The target was the amino acid permease-associated region from Euzebya.

Target sequence: MPRYLVVANLTLGGEHLLEVLRERAEDPEARFHVLAPTSAAPDGFHMHDEEEATIDAHRRLKESMRRFGELGVKEVTGELGSSRPNDAIGDVIRANSHDTFDEIILSTLPAGPSKWIAMDLPRRVERSHGIPVTHLEAPKS

Starting nanobody (numbered sequentially, not by an antibody scheme): QVQLVESGGALVQPGGSLRLSCAASGFTFPPPTSRWYRQAPGKEREWVAGMYARPQYTSYEDSVKGRFTISRDDARNTVYLQMNSLKPEDTAVYYCNVTGSHRYWGQGTQVTVSS

Predicted starting complex, target first:
């Protein structure tokens, strides 16, 4: 039973991501775990900004899990994570060492605005954990 | 550019066996997902079998469970589908995909099960 780690924040609602997950869900034994790293507040001077970012991430996560559940897969679970995406991914993988992931689907903004692309996150994650990473860039539009 | 070449399709009688092969290029093995699909005349393409990064994990569409076996040879960049106890309803063009994407399809290989 394949298990997928879906990592996204701002792109969780994107149709491009949903279409890839629909392809994975063609196997009805597929299971999704959704990780939404929260956005960091700027330098800690604005506590309300951090709370708003968390609320927004939770809203996106909840809606995405509903949409992914409609794909007819075995299981959809999800969690918020650290604002540092490499740490968030590492925490989730360590917490799931007994039922690990077959693939990480990493959904980002396009190159340019994407900080995750700028930090080479897809390659870093694959090297750190030995789990194949499929990188999805949101379309520029 | 990913290229996929399916082969091994033939005309067989009911109860027969075939082994399909899918040679892949432009992709680094092992793939995160290896899948077989089929498309019967007048029908939509449907998923048949999947094999994943953990190769002990295989999945099958209900009508082929126990008859079909997916496997992979990473050194040869090849995915296989062993089909046993073939039935007329297995008649279809068979396609593979090793990237988990449906964007790249080969020509497929025709399997015909007929008396």
């Amino acid at each position: 039973m394949p298990r997928y780690l879906v990592v996204a924040n701002l792109t969780l609602g994107g149709e491009h991501l949903l279409e890839v997950l629909r392809e994975r869900a063609e196997d009805p034994e597929a299971r999704f775990h959704v990780l939404a790293p929260t956005s960091a507040a700027p330098d800690g001077f604005h506590m309300h900004d951090e709370e708003e970012a968390t609320i927004d991430a939770h809203r996106r996560l909840k809606e995405s899990m509903r949409r992914f559940g409609e794909l007819g897969v075995k299981e959809v679970t999800g969690e918020l994570g650290s604002s540092r995406p490499n740490d968030a991914i590492g925490d989730v993988i360590r917490a799931n060492s007994h039922d690990t992931f077959d693939e990480i689907i990493l959904s980002t903004l396009p190159a340019g605005p994407s900080k995750w692309i700028a930090m080479d996150l897809p390659r870093r994650v694959e090297r750190s954990h030995g789990i194949p990473v499929t990188h999805l860039e949101a379309p520029k539009s | 550019q990913v290229q996929l070449v399916e082969s091994g399709g033939a005309l067989v009688q009911p109860g027969g066996s075939l082994r399909l092969s899918c040679a892949a290029s432009g992709f680094t093995f092992p793939p995160p997902t290896s899948r077989w699909y089929r498309q019967a005349p007048g029908k939509e393409r449907e998923w048949v079998a999947g094999m994943y990064a953990r190769p002990q994990y295989t999945s099958y569409e209900d009508s082929v469970k126990g008859r079909f076996t997916i496997s992979r040879d990473d050194a040869r960049n090849t995915v296989y589908l062993q089909m046993n106890s073939l039935k007329p309803e297995d008649t279809a063009v068979y396609y593979c995909n090793v990237t988990g994407s449906h964007r790249y399809w080969g020509q497929g290989t025709q399997v015909t099960v007929s008396s």

Nothing here rests on binding measurements; every structure and outcome is a prediction.

The first candidate carried Y52T in the nanobody's CDR2, where the tyrosine lay against target P2 and hydrogen-bonded to target D27. Predicted binding was reduced. The variant could not be placed reliably on the target, probably because threonine, although it keeps a hydroxyl, has neither the reach nor the broad face of the ring. The starting design remained the parent.

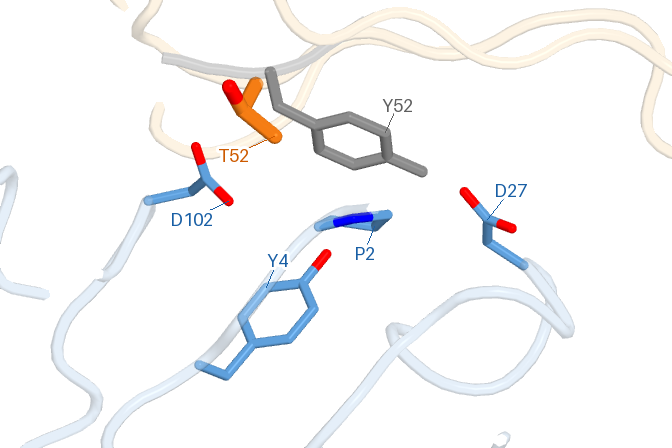
Y52T beside target P2, Y4, D27 and D102, with the old side chain in gray, the new one in orange and the target's residues in blue. The close-ups each come from a single predicted structure, whose polar contacts are dashed; the description keeps to bonds found in a majority of the models.

T33S/S34T/H102S combined two substitutions in CDR1 with one in CDR3. Binder T33 only grazed target Y4, R24 and E103, while S34 and H102 had no lasting partner. Together the substitutions improved predicted binding, and this candidate became the parent. None of the new residues made persistent contact with the target, so the contacts did not explain the gain, and no single substitution could be credited.

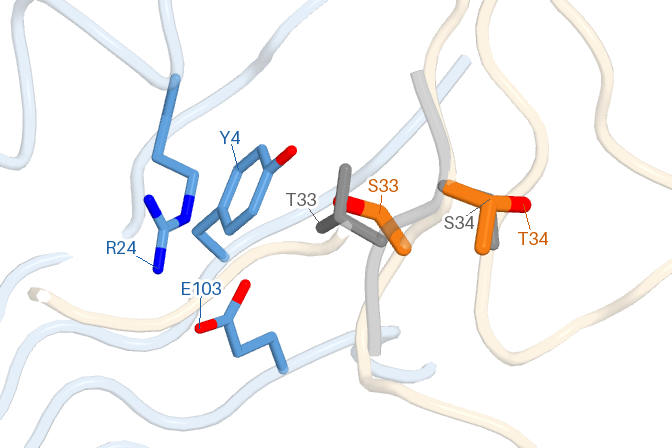
T33S and S34T, with target Y4, R24 and E103.

R54N replaced a CDR2 arginine that formed salt bridges with target D99 and D102, despite the nearby positive charge of target R31. It also packed against target T100 and D102, hydrogen-bonding to the backbone of the former and, through its own backbone, to the latter. Predicted binding was greatly reduced, and no dependable model of the complex emerged. A short, neutral amide presumably could not stand in for a long cation between two aspartates.

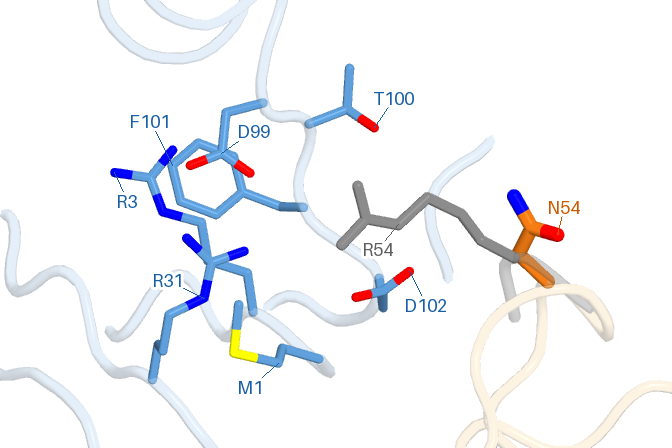
R54N near target R31, D99, T100 and D102.

In S59T, a methyl group was added to the CDR2 serine that hydrogen-bonded to target D27. The substitution was expected to hurt badly. With the binding geometry left uncertain, the cause could only be inferred: the hydroxyl survived, but the added branch may have crowded the site or turned that hydroxyl away from the carboxylate.

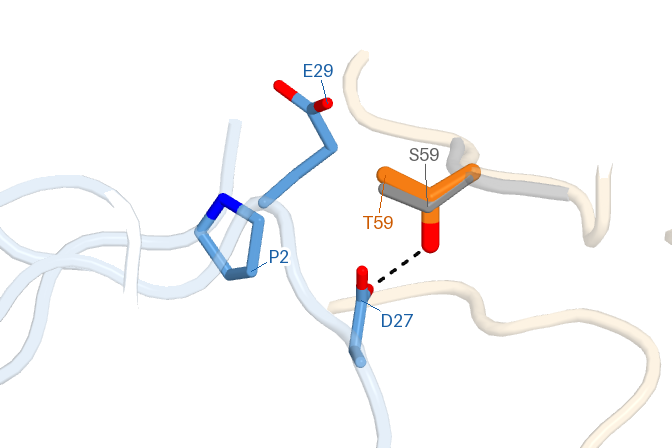
S59T alongside target P2, D27 and E29.

The next candidate, P32R, altered a CDR1 proline that rested on target E103 and P132. A large reduction in predicted binding followed, and the arginine's contacts could not be established. Although the neighboring glutamate offered a possible salt bridge, the compact ring of proline and its restraint on the loop were probably worth more.

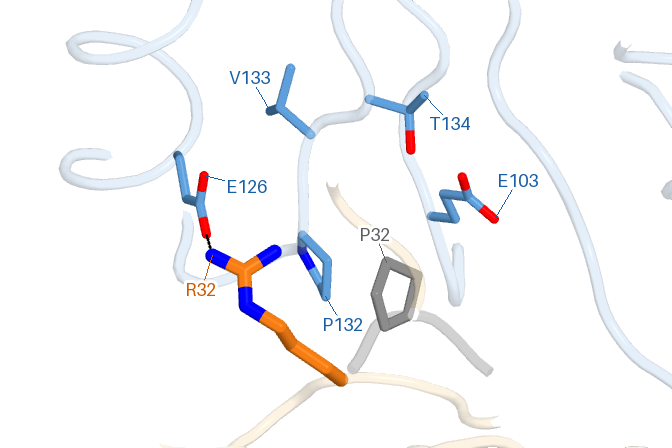
P32R with target E103, E126, P132 and T134.

P32N/R54Y/G100E changed all three binder loops. It replaced the proline on target E103 and P132, the arginine paired with target D99 and D102, and a CDR3 glycine that brushed target E23, R24 and T134. Predicted binding was sharply reduced, with no trustworthy bound arrangement. Lost packing, lost salt bridges and a new negative charge near target E23 were all plausible causes, but their effects could not be separated.

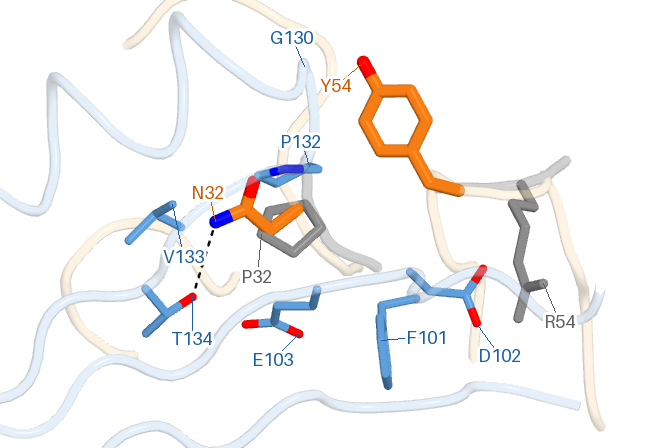
R54Y and P32N near target F101, D102, E103 and P132.

R35Y acted on the CDR1 residue facing a target helix. The arginine hydrogen-bonded to the backbone of target E23 and R24, lay against R24 and formed a salt bridge with E26. Tyrosine here was expected to hurt severely. The nanobody's placement became unclear, likely because a neutral phenol cannot both balance a carboxylate and donate hydrogen bonds in several directions, as a guanidinium group can.

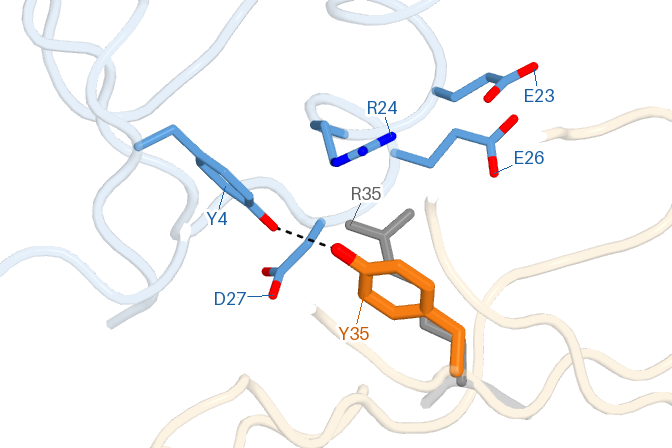
R35Y facing target E23, R24, E26 and D27.

With R54H, an imidazole took the place of the binder arginine that engaged target D99, T100 and D102. Predicted binding was much reduced, and no new contacts could be assigned with confidence. Histidine is shorter and mostly uncharged at neutral pH, so it probably shared the shortcomings of asparagine.

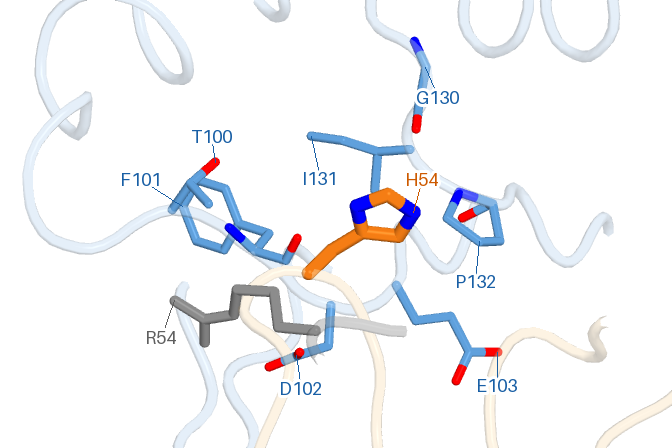
R54H superimposed on the parent's pose, with target T100, F101, D102 and E103.

A53K/T99V/G100S involved three small binder residues. A53 in CDR2 sat against target D102 and P132, T99 in CDR3 leaned on target R24, and G100 lightly touched target E23, R24 and T134. The combination greatly reduced predicted binding and gave no well-defined complex. Lysine may have been too long for its site, or serine may have restricted a backbone that needed glycine's freedom; the valine's part was equally unresolved.

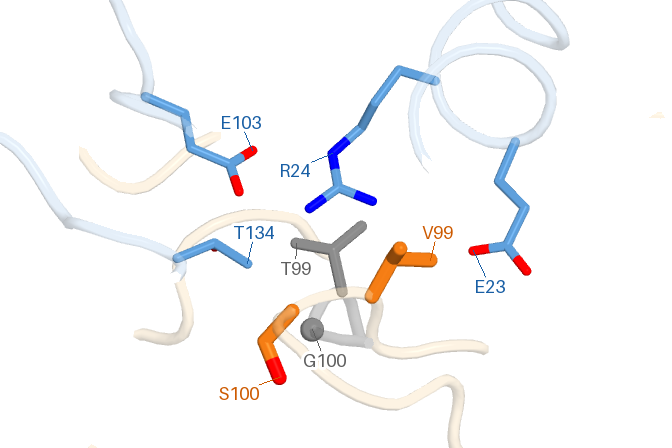
T99V and G100S beside target E23, R24, E103 and T134.

T99S removed just a methyl group from the binder threonine that packed against target R24. This was expected to hurt a great deal. The variant's position on the target was unresolved, but the result suggested that nonpolar bulk mattered here, since an arginine such as R24 offers a hydrocarbon stem for packing as well as a charged tip.

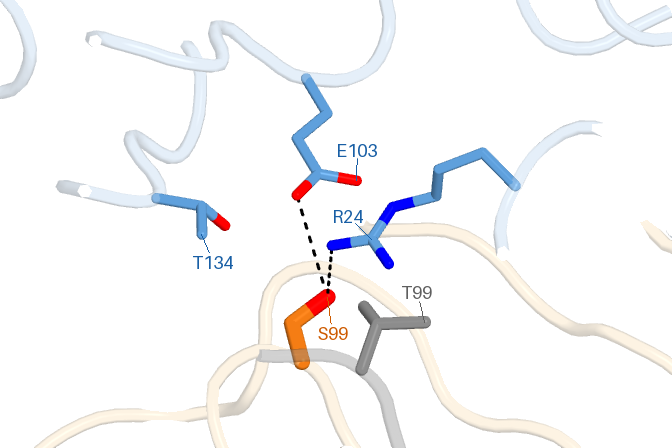
T99S with target R24, E103 and T134.

Y52K/R54S/Y57W was confined to CDR2. In the parent, Y52 touched target P2 and D102 and hydrogen-bonded to D27, R54 paired with target D99 and D102, and Y57 skimmed target M1 and D102. Predicted binding was strongly reduced, and the modelled complex was unreliable. The earlier single substitutions made the loss of Y52 and R54 a likely explanation, leaving the tryptophan's own effect unknown.

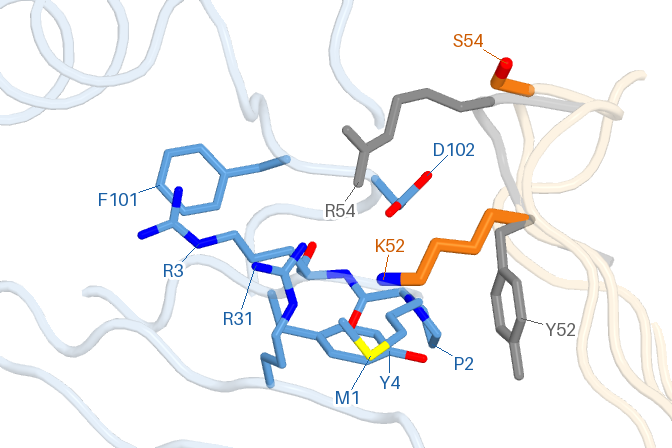
R54S and Y52K overlaid on the parent's pose, near target M1, P2, R31 and D102.

R54Y was then tried alone, exchanging the arginine that bridged to target D99 and D102 for an aromatic residue. It reduced predicted binding by a wide margin, without yielding a credible pose. Asparagine, histidine and tyrosine had now fared alike, which suggested that neither polarity nor bulk could replace a positive charge on a long, flexible arm.

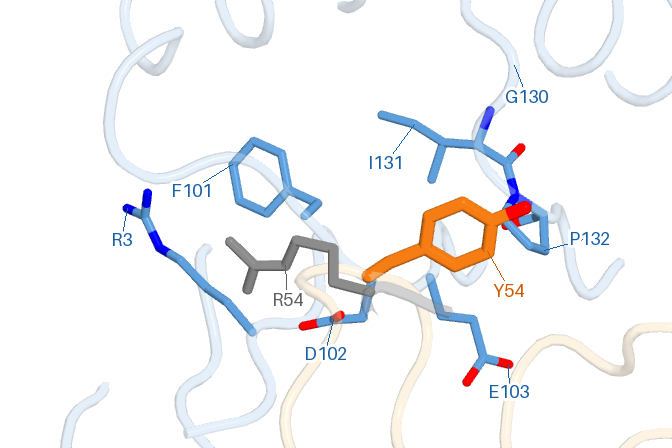
R54Y placed on the parent's pose, with target F101, D102, E103 and P132.

T99I put a larger, wholly nonpolar side chain in place of the CDR3 threonine lying on target R24. Predicted binding was improved, and the substitution was carried forward. Isoleucine kept the packing on R24, while the backbone of binder G100 gained a hydrogen bond to that residue and binder S59 gained contact with target E29. The order of serine, threonine and isoleucine was consistent with a benefit from more hydrocarbon against the arginine's stem.

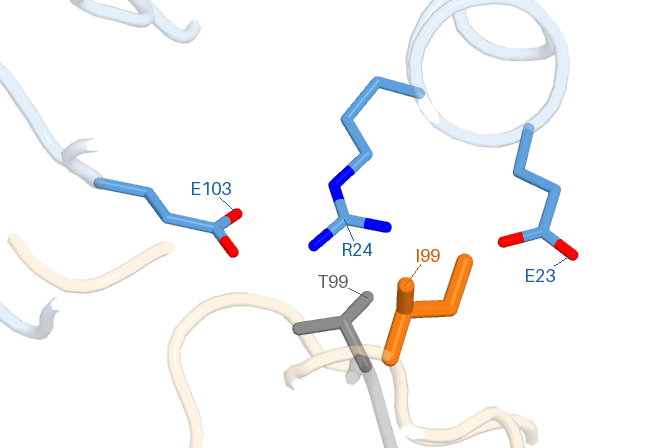
T99I next to target E23, R24 and E103.

Further along CDR3, S101Y replaced a serine in glancing contact with target T134 and H135. The change was expected to hurt considerably. The tyrosine found no steady partner. Although binder I99 picked up contact with target E23, binder G100 lost its backbone hydrogen bond to target R24, and binder Y52 lost its packing on target D27. The ring may have disturbed the loop while contributing nothing of its own.

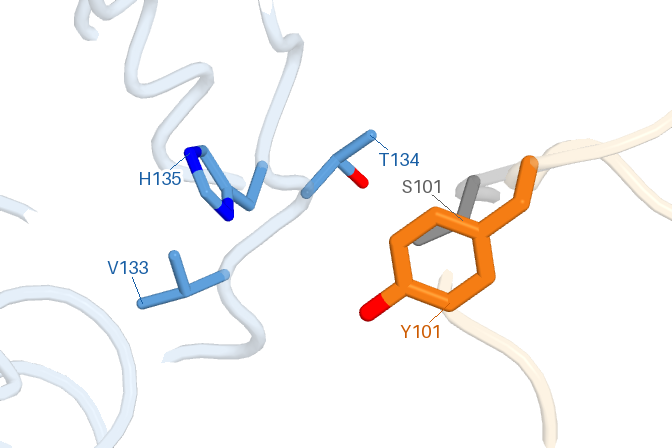
S101Y near target V133, T134 and H135.

A53T enlarged the CDR2 alanine that sat against target D102 and P132. It improved predicted binding, making this candidate the new parent. Threonine retained that packing and added a hydrogen bond to the backbone of target D102, although binder Y52 no longer packed against target D27. A small side chain with a hydroxyl apparently fitted the space while satisfying an exposed main-chain group.

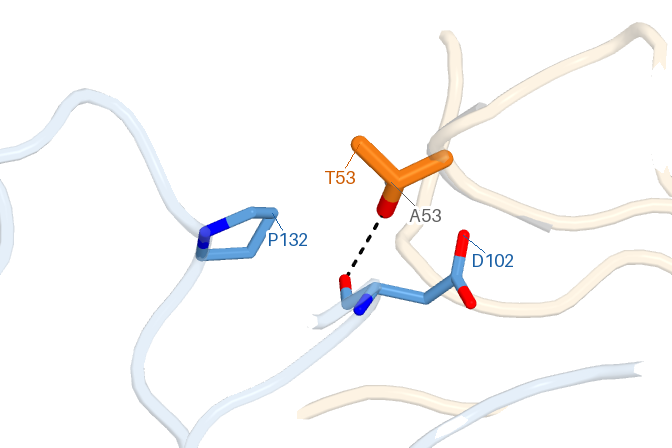
A53T with target D102 and P132.

T53R/I99V/G100S replaced that threonine on target D102 and P132, the isoleucine on target R24, and the glycine whose backbone now hydrogen-bonded to target R24 and T134. Predicted binding was heavily reduced. Binder R53 packed against target D102, I131 and P132, but bonded to the backbone of F101 instead of D102. Binder V99 still touched target R24, and S100 kept the backbone bond to R24 but not to T134. The altered hydrogen bonds and the smaller side chain at position 99 could each have contributed.

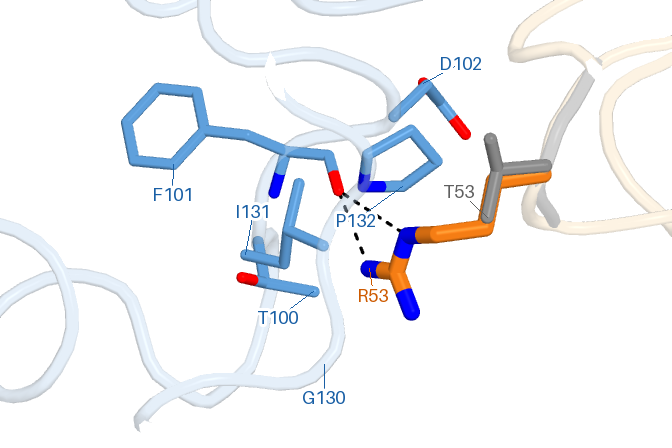
T53R among target F101, D102, I131 and P132.

In T53K/Y57V/I99K, the binder residues exchanged were the threonine bonded to target D102, a tyrosine in faint contact with target M1, and the isoleucine against target R24. The set was expected to hurt greatly, and its bound geometry was uncertain. Repulsion between K99 and target R24 was one reasonable explanation and the loss of the T53 hydrogen bond another, but neither was isolated.

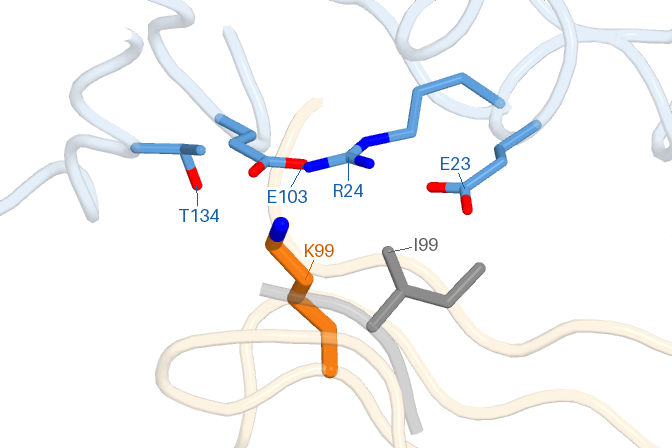
I99K superimposed on the parent's pose, beside target E23, R24, E103 and T134.

S59L introduced leucine where the binder's serine hydrogen-bonded to target D27 and packed against E29. Predicted binding was reduced drastically, with no convincing fit to the target. Leucine offers these acidic residues no side-chain hydrogen bond, and together with the threonine result this suggested a site suited to a small, unbranched polar group.

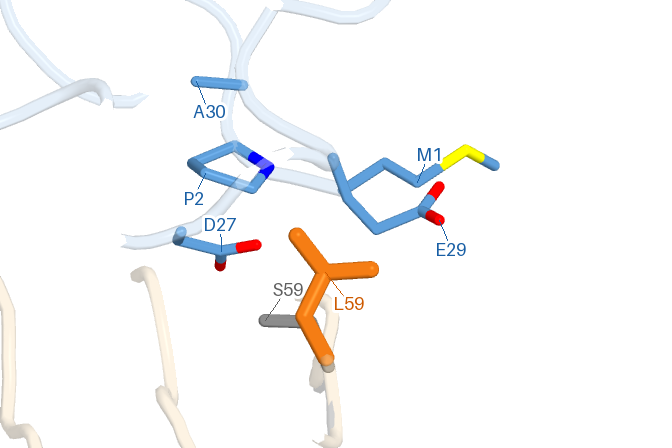
S59L overlaid on the parent's pose, with target P2, D27 and E29.

The best design overall was therefore T33S/S34T/A53T/T99I/H102S. Its interface was modelled with confidence, and its predicted binding was greatly improved over that of the starting nanobody.

Final sequence: QVQLVESGGALVQPGGSLRLSCAASGFTFPPPSTRWYRQAPGKEREWVAGMYTRPQYTSYEDSVKGRFTISRDDARNTVYLQMNSLKPEDTAVYYCNVIGSSRYWGQGTQVTVSS

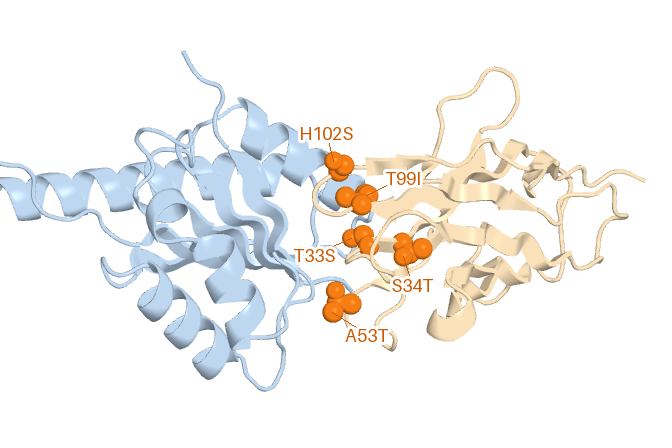
The whole final complex, with the target in pale blue, the binder in pale orange and the side chains that differ from the start as orange spheres.

The predictions favored a binder that met this target's acidic side chains and exposed backbone with well-placed arginines and hydroxyls. Binder R54 paired with target D99 and D102, and binder R35 engaged target E26 and the adjoining helix backbone; neither tolerated the replacements tried. Target D27 was best served by tyrosine at binder position 52 and serine at 59. Other contacts in the final model were never tested by substitution: framework Y37 hydrogen-bonded to target E26, framework W47 covered target E26, D27 and P28, and CDR3 R103 formed salt bridges with target E23 and E26.

Around these polar anchors, the predictions favored close fit: proline at binder position 32 against target E103 and P132, threonine at 53 to reach the backbone of target D102, and a branched hydrophobic isoleucine at 99 against target R24. Glycine at 100 supplied backbone hydrogen bonds, though it was only ever replaced alongside other residues. The changes to avoid were removing the arginines at 35 and 54, the proline at 32 or the ring at 52, adding bulk at 59 or 101, and trimming position 99. Extra positive charge was no shortcut, since every candidate that introduced a lysine or arginine had much reduced predicted binding, although most also carried other substitutions.